Engineer: The target is a pyridoxamine 5'-phosphate oxidase N-terminal domain-containing protein from Actinomycetota.

Its sequence is: MIDDTVKQLAQQPNFAALSTLMPDGRPQTHVMWVDADDEHLIINTELHRQKARNVERDPRVTVTVIDRENPYHYAEVRGHVVEVVRGDEARAHIDQLSQKYFGQDYDPANIQTERVILRIQPDEVHVR

The starting nanobody, numbered sequentially like the target, is: EVQLVESGGGLVQPGGSLTLSCAASGFTDTRGFSAWYRQAPGKKRELVAGIARDGELFYDDSVKGRFTISRDNAKNSVYLQMNSLRAEDTAVYYCARWWNLGSKGLRLVWGQGTLVTVSS

The predicted pose of the binder on its target:
Amino acid sequence: MIDDTVKQLAQQPNFAALSTLMPDGRPQTHVMWVDADDEHLIINTELHRQKARNVERDPRVTVTVIDRENPYHYAEVRGHVVEVVRGDEARAHIDQLSQKYFGQDYDPANIQTERVILRIQPDEVHVR
Amino acid sequence: EVQLVESGGGLVQPGGSLTLSCAASGFTDTRGFSAWYRQAPGKKRELVAGIARDGELFYDDSVKGRFTISRDNAKNSVYLQMNSLRAEDTAVYYCARWWNLGSKGLRLVWGQGTLVTVSS
């Protein structure tokens, strides 16, 4: 079971900073939409993106979910990707995220390659 | 279909050493991310050590300097050398590896686990 505070933060339309590891060990960090279920943090990205290639090589990640209404309140989650999901599920999920953040389905003109889901298992959680 | 089989667990005294082995079969990619996890009674499964595709090693702080992960690609096997064992290292140890499912994506596959007990 994922921490309740992490789940609540990730299921609301808050932004997350996702850090992945470059081949040379340097972190790469981007601001992302985020989601969660009962067990995982969920990030949707594209297959060609460096962050997707980073996690295939080394699945360790950090996700910081920041309360949009109070940036001093956030959850830092150190975890690892346990699944990269391709296909129809990932394509449908980006529409669900777009509904959460923008109130409409994702604009397909913004899709350059294939959408993928990163399912992230938390290892350590720090809430502020 | 793929399979991971751990071996080498057992009862050991504090300060002792133990080597765990993870034999893989059915994987077409023998160099994918591989790792050891452990789960103590009443606790969640935690990452202990890993080896990335390019050979980079990483360790949880609680085992750094005491545990060593290694990979033998020819034998399709991953090992965990555990030295200076402590009571807190008592857990079921699982190996895990990326399974590339092609158009379906990647999935972390687990073995059945091997029990390590550290007690005097």
């Amino acid at each position: 079971m994922i921490d309740d505070t992490v789940k609540q933060l990730a299921q609301q339309p808050n932004f997350a900073a996702l850090s992945t590891l470059m081949p040379d060990g340097r972190p790469q960090t981007h601001v992302m939409w985020v989601d969660a279920d009962d067990e995982h943090l969920i990030i949707n990205t594209e297959l060609h993106r460096q962050k997707a290639r980073n996690v295939e090589r080394d699945p360790r990640v950090t996700v910081t979910v920041i309360d949009r209404e109070n940036p001093y309140h956030y959850a830092e989650v150190r975890g690892h990707v346990v699944e990269v999901v391709r296909g129809d599920e990932a394509r449908a999920h980006i529409d669900q995220l777009s509904q959460k953040y923008f109130g409409q389905d994702y604009d397909p003109a913004n899709i350059q390659t294939e959408r993928v889901i990163l399912r992230i298992q938390p290892d350590e959680v720090h809430v502020r | 279909e793929v399979q991971l089989v751990e071996s080498g667990g057992g009862l050991v005294q504090p300060g002792g050493s133990l080597t765990l082995s993870c034999a893989a079969s059915g994987f077409t990619d023998t160099r994918g991310f591989s790792a050891w996890y452990r789960q103590a009674p009443g606790k969640k499964r935690e990452l202990v050590a890993g080896i990335a595709r390019d050979g980079e090693l990483f360790y949880d702080d609680s085992v750094k300097g005491r545990f060593t992960i290694s990979r033998d690609n020819a034998k399709n096997s991953v090992y965990l050398q555990m030295n200076s064992l402590r009571a807190e290292d008592t857990a079921v140890y699982y190996c895990a590896r990326w399974w590339n499912l092609g158009s379906k994506g990647l999935r972390l596959v687990w073995g059945q686990g091997t029990l390590v007990t550290v007690s005097s």

Analyst: All structures and binding outcomes here are predictions, with no measurements behind them.

Engineer: What does S103G do in the binder's CDR3?

Analyst: It is predicted to be harmless, with no real gain. Serine only grazes target R86, and glycine brushes target R86 and G87, so the hydroxyl seems to contribute little. The parent sequence, meaning the best design so far, keeps S103.

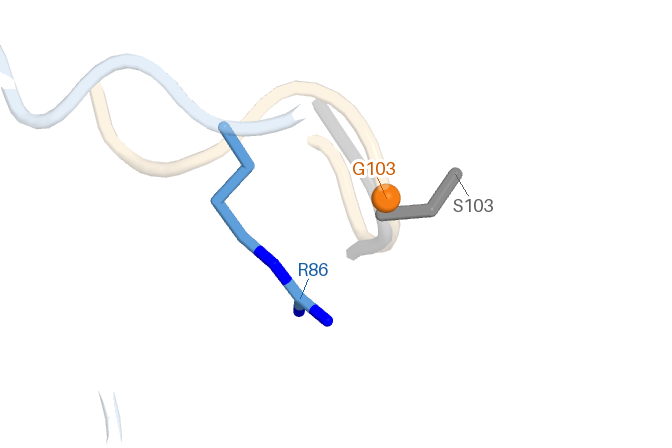
S103G beside target R86, with the old side chain in gray, the new one in orange and target residues in blue. Each close-up shows one of several predicted models, with close polar atoms joined by dashes; some don't hold up in repeat predictions, and the text doesn't count them.

Engineer: And L108V, further along CDR3?

Analyst: Predicted binding is about the same, so L108 stays. Both residues rest against target V82 and share a backbone hydrogen bond with it. Elsewhere, binder W98 loses its hydrogen bond to the target E56 backbone and its packing on target V81 and V82. Binder F33 gains contact with target D58, while target E56 acquires a salt bridge from binder R53 and a nearby like charge from binder D29. These changes may roughly cancel.

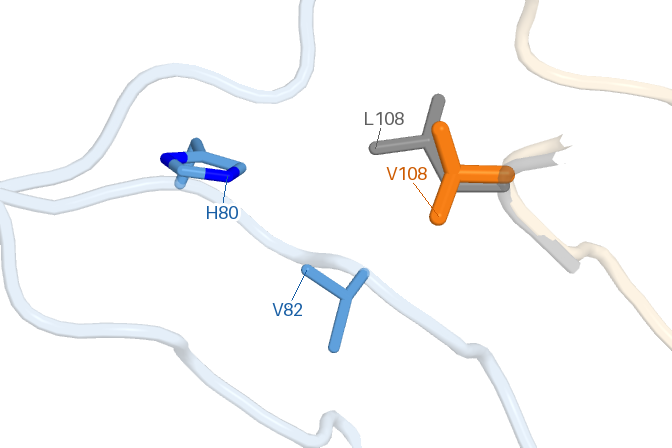
L108V with target H80 and V82.

Engineer: How does F33N in CDR1 fare?

Analyst: It is predicted to diminish binding sharply. The phenylalanine lies against target P59, and with asparagine the nanobody cannot be placed reliably. Proline offers a nonpolar ring that suits an aromatic face, which a small polar amide probably cannot replace.

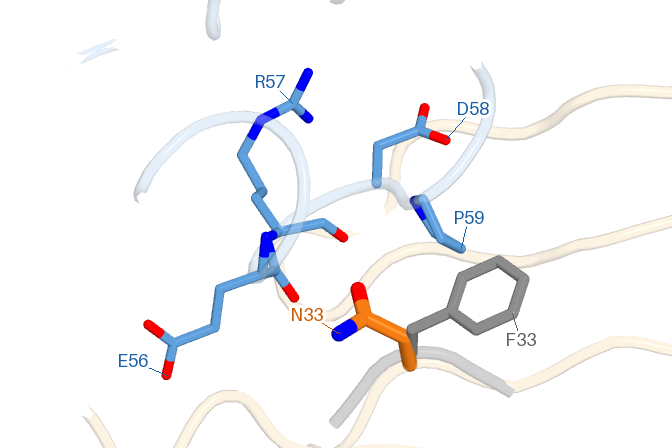
F33N laid onto the parent's pose, with target E56, R57, D58 and P59.

Engineer: What about L106R in CDR3?

Analyst: This substitution is predicted to be harmful. Leucine nestles against target E56 and V84 and pairs its backbone with that of V84. The variant has no dependable pose, so its contacts are unknown, but a long, charged side chain may suit that spot less well than a compact nonpolar one.

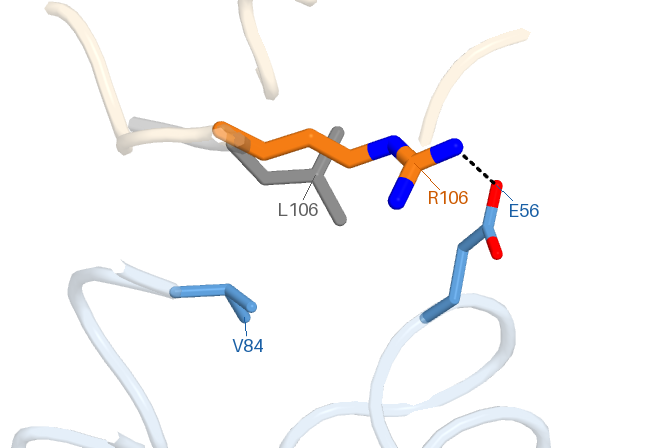
L106R with target E56 and V84.

Engineer: What happens with W98N, also in CDR3?

Analyst: It is predicted to be very harmful. Tryptophan spreads across target V81, V82 and E83 on a strand and hydrogen-bonds to the backbone of target E56 in a helix. Asparagine is probably too small to span both, and no convincing bound arrangement emerges.

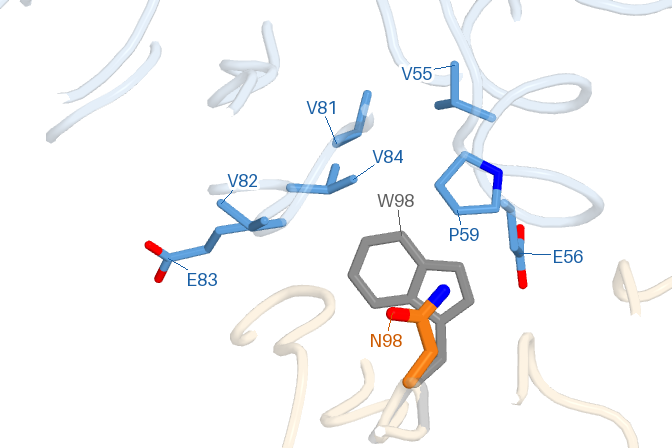
W98N laid onto the parent's pose, with target V55, E56, P59, V81, V82, E83 and V84.

Engineer: And W98S?

Analyst: Serine is also predicted to diminish binding greatly, and it leaves the nanobody's placement uncertain. Like asparagine, it can form hydrogen bonds but offers little surface to the target's valines, which suggests that the broad indole ring matters. W98 stays.

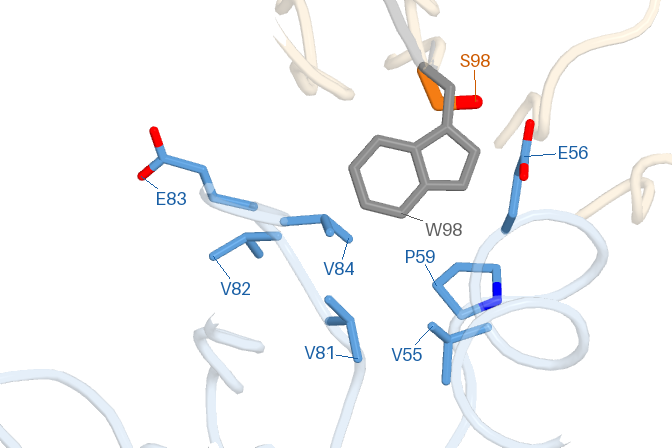
W98S laid onto the parent's pose, with target V55, E56, P59, V81, V82, E83 and V84.

Engineer: What does F58H do in CDR2?

Analyst: It is predicted to boost binding, and it enters the parent sequence. Phenylalanine sits against target D58 and R60. Histidine gives up the first contact but keeps the packing on R60 and adds a hydrogen bond to it. A polar ring plausibly suits this charged patch better.

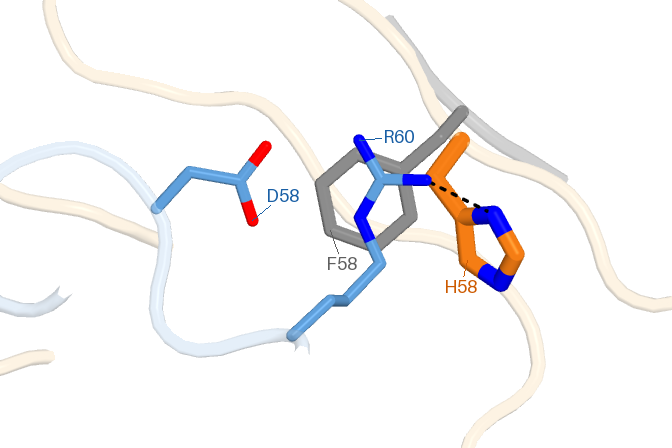
F58H with target D58 and R60.

Engineer: With F58H in place, how does R31K in CDR1 compare?

Analyst: It is predicted to be helpful and is carried forward. Neither arginine nor lysine touches the target consistently, so direct contacts don't explain the gain. Binder W98 adds a hydrogen bond to the target V55 backbone and packing against target E56, so the effect may be indirect.

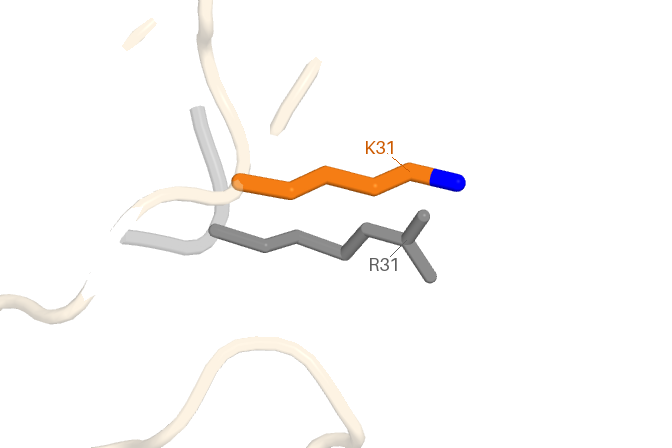
R31K, with no target residue close enough to be drawn.

Engineer: What about G105W in CDR3?

Analyst: This variant is predicted to diminish binding severely. Glycine only skims target V84 and R86, and with tryptophan there is no trustworthy pose. The ring may not fit, or the loop may need a backbone shape that glycine adopts more easily.

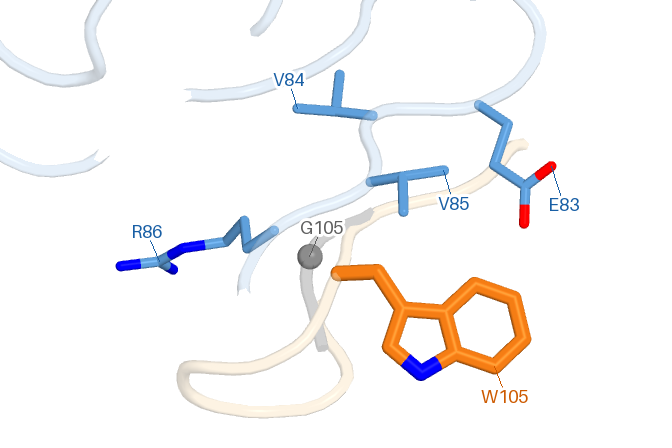
G105W with target E83, V84, V85 and R86.

Engineer: How does L108V fare now that the parent sequence carries R31K+F58H?

Analyst: Here it is predicted to be harmful. Valine preserves leucine's contacts with target V82, but binder W98 loses its hydrogen bonds to the target V55 and E56 backbones, and binder A52 comes off target R57. Binder D29 again approaches the like charge of target E56. New salt bridges, from binder R53 to target E56 and from binder E56 to target R57, apparently fail to compensate. A substitution tolerated in one background can be costly in another.

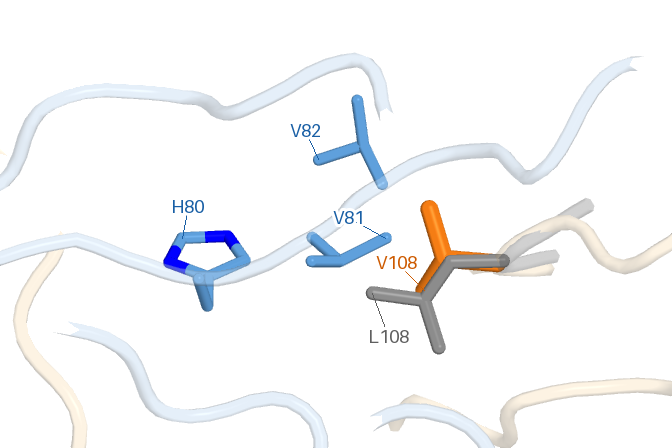
L108V with target H80, V81 and V82.

Engineer: And L106R in this background?

Analyst: It is predicted to be strongly harmful. Arginine retains leucine's packing on target E56 and V84 and the backbone bond to V84, and even adds a salt bridge to E56. The contacts don't explain the drop, though stripping water from the charged group might cost more than the bridge returns.

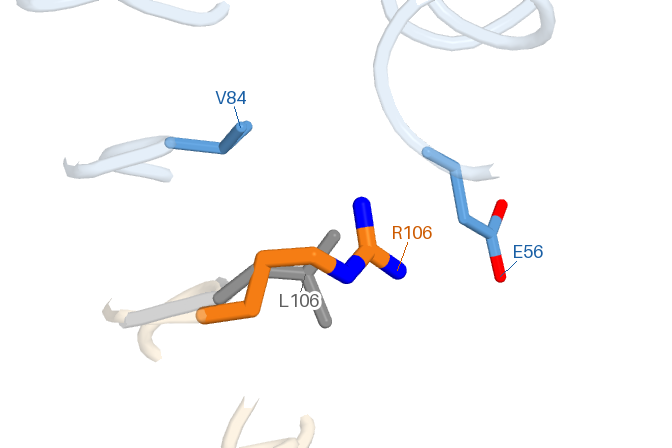
L106R beside target E56 and V84.

Engineer: What does R107Y do next door?

Analyst: Tyrosine is predicted to diminish binding markedly. Arginine forms a salt bridge with target E83, whereas the neutral ring merely leans on it. The backbone hydrogen bond between binder K104 and target R86 also disappears, so the charge pair may help hold CDR3 along the target strand.

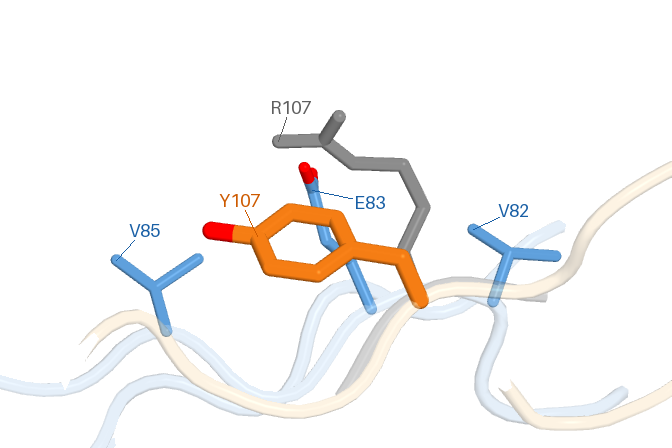
R107Y with target V82, E83 and V85.

Engineer: How about L106K?

Analyst: It is predicted to be very harmful. Like arginine, lysine keeps leucine's contacts with target E56 and V84 and adds a salt bridge to E56. Binder W98 also loses its bond to the target V55 backbone. Both positive residues fare badly, suggesting that the site prefers a nonpolar side chain despite the nearby acid.

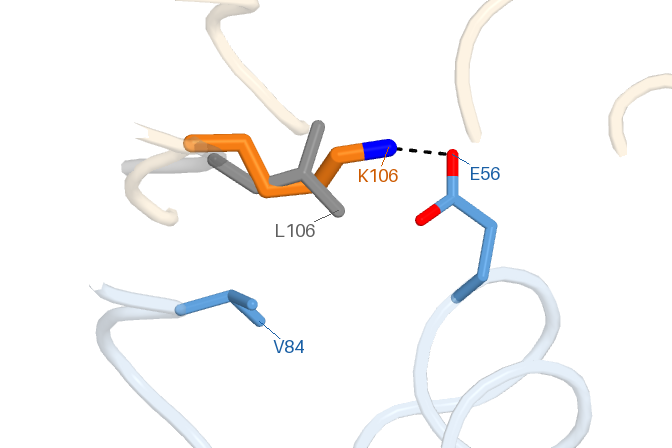
L106K with target E56 and V84.

Engineer: What comes of D54M in CDR2?

Analyst: It is predicted to diminish binding. Aspartate forms a salt bridge with target R57, while methionine makes no lasting contact with the target. Losing that charge pair is the likely cost.

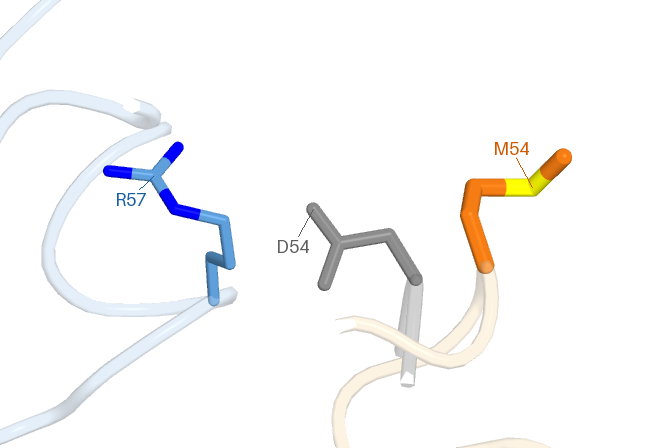
D54M with target R57.

Engineer: And H58D, also in CDR2?

Analyst: This substitution is predicted to be highly harmful, so histidine stays. Aspartate forms a salt bridge with target R60 in place of histidine's hydrogen bond and packing. Both phenylalanine and histidine lay a ring against that arginine, which may matter more than an opposite charge. The target's own D58 could also repel an acid here.

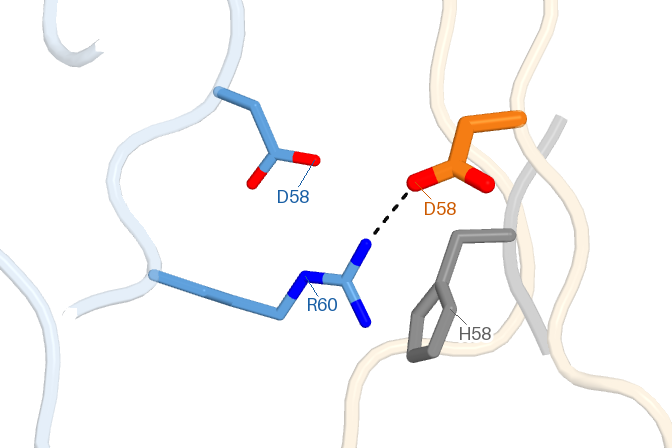
Binder H58D with target D58 and R60.

Engineer: What does F33Y do in CDR1?

Analyst: It is predicted to boost binding substantially and joins the parent sequence. In this background phenylalanine lies against target D58 and P59, and tyrosine keeps both contacts while reaching target R57. The ring probably preserves the fit against proline that asparagine could not, while the hydroxyl extends it toward polar surroundings.

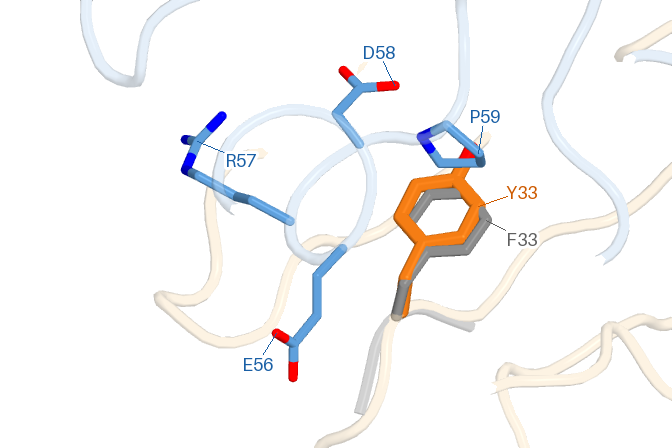
F33Y with target E56, R57, D58 and P59.

Engineer: Which variant ranks highest overall?

Analyst: R31K+F33Y+F58H, which is predicted to bind far better than the start and has a confidently modelled interface.

Its sequence is: EVQLVESGGGLVQPGGSLTLSCAASGFTDTKGYSAWYRQAPGKKRELVAGIARDGELHYDDSVKGRFTISRDNAKNSVYLQMNSLRAEDTAVYYCARWWNLGSKGLRLVWGQGTLVTVSS

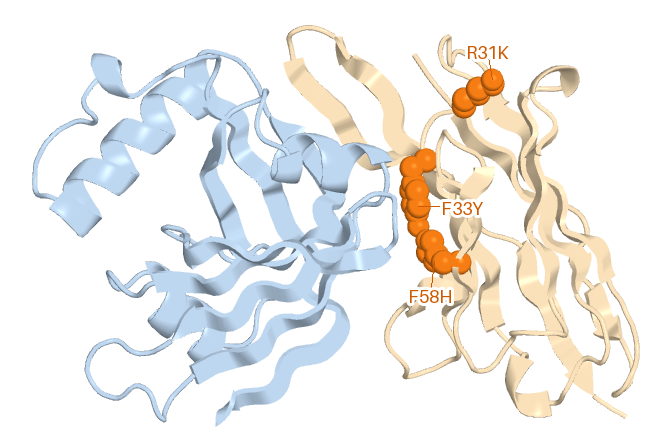
The whole final complex, with the target in pale blue, the binder in pale orange and the side chains of R31K+F33Y+F58H as orange spheres.

Engineer: What does this target want from a binder?

Analyst: The predictions favor a CDR3 running along the target from V82 to R86, held by backbone hydrogen bonds from binder G102, K104, L106 and L108. Within CDR3 they favor tryptophan at 98 to span the target's helix and strand, glycine at 105, leucines at 106 and 108, and a positive charge at 107 facing target E83. Position 103 accepts serine or glycine.

Across target R57 to R60, they favor rings and a well-placed acid: binder Y33 over target R57, D58 and P59, binder H58 against target R60, and binder D54 paired with target R57. H58 keeps its packing in the final model but not its hydrogen bond. Lysine is preferred to arginine at binder position 31, probably for indirect reasons.

They argue against small polar residues at binder positions 33 and 98, bulk at 105, and removing the charges at 54 and 107. They also disfavor trading leucine at 106 or the ring at 58 for a charged side chain, since predicted binding falls even when a new salt bridge forms.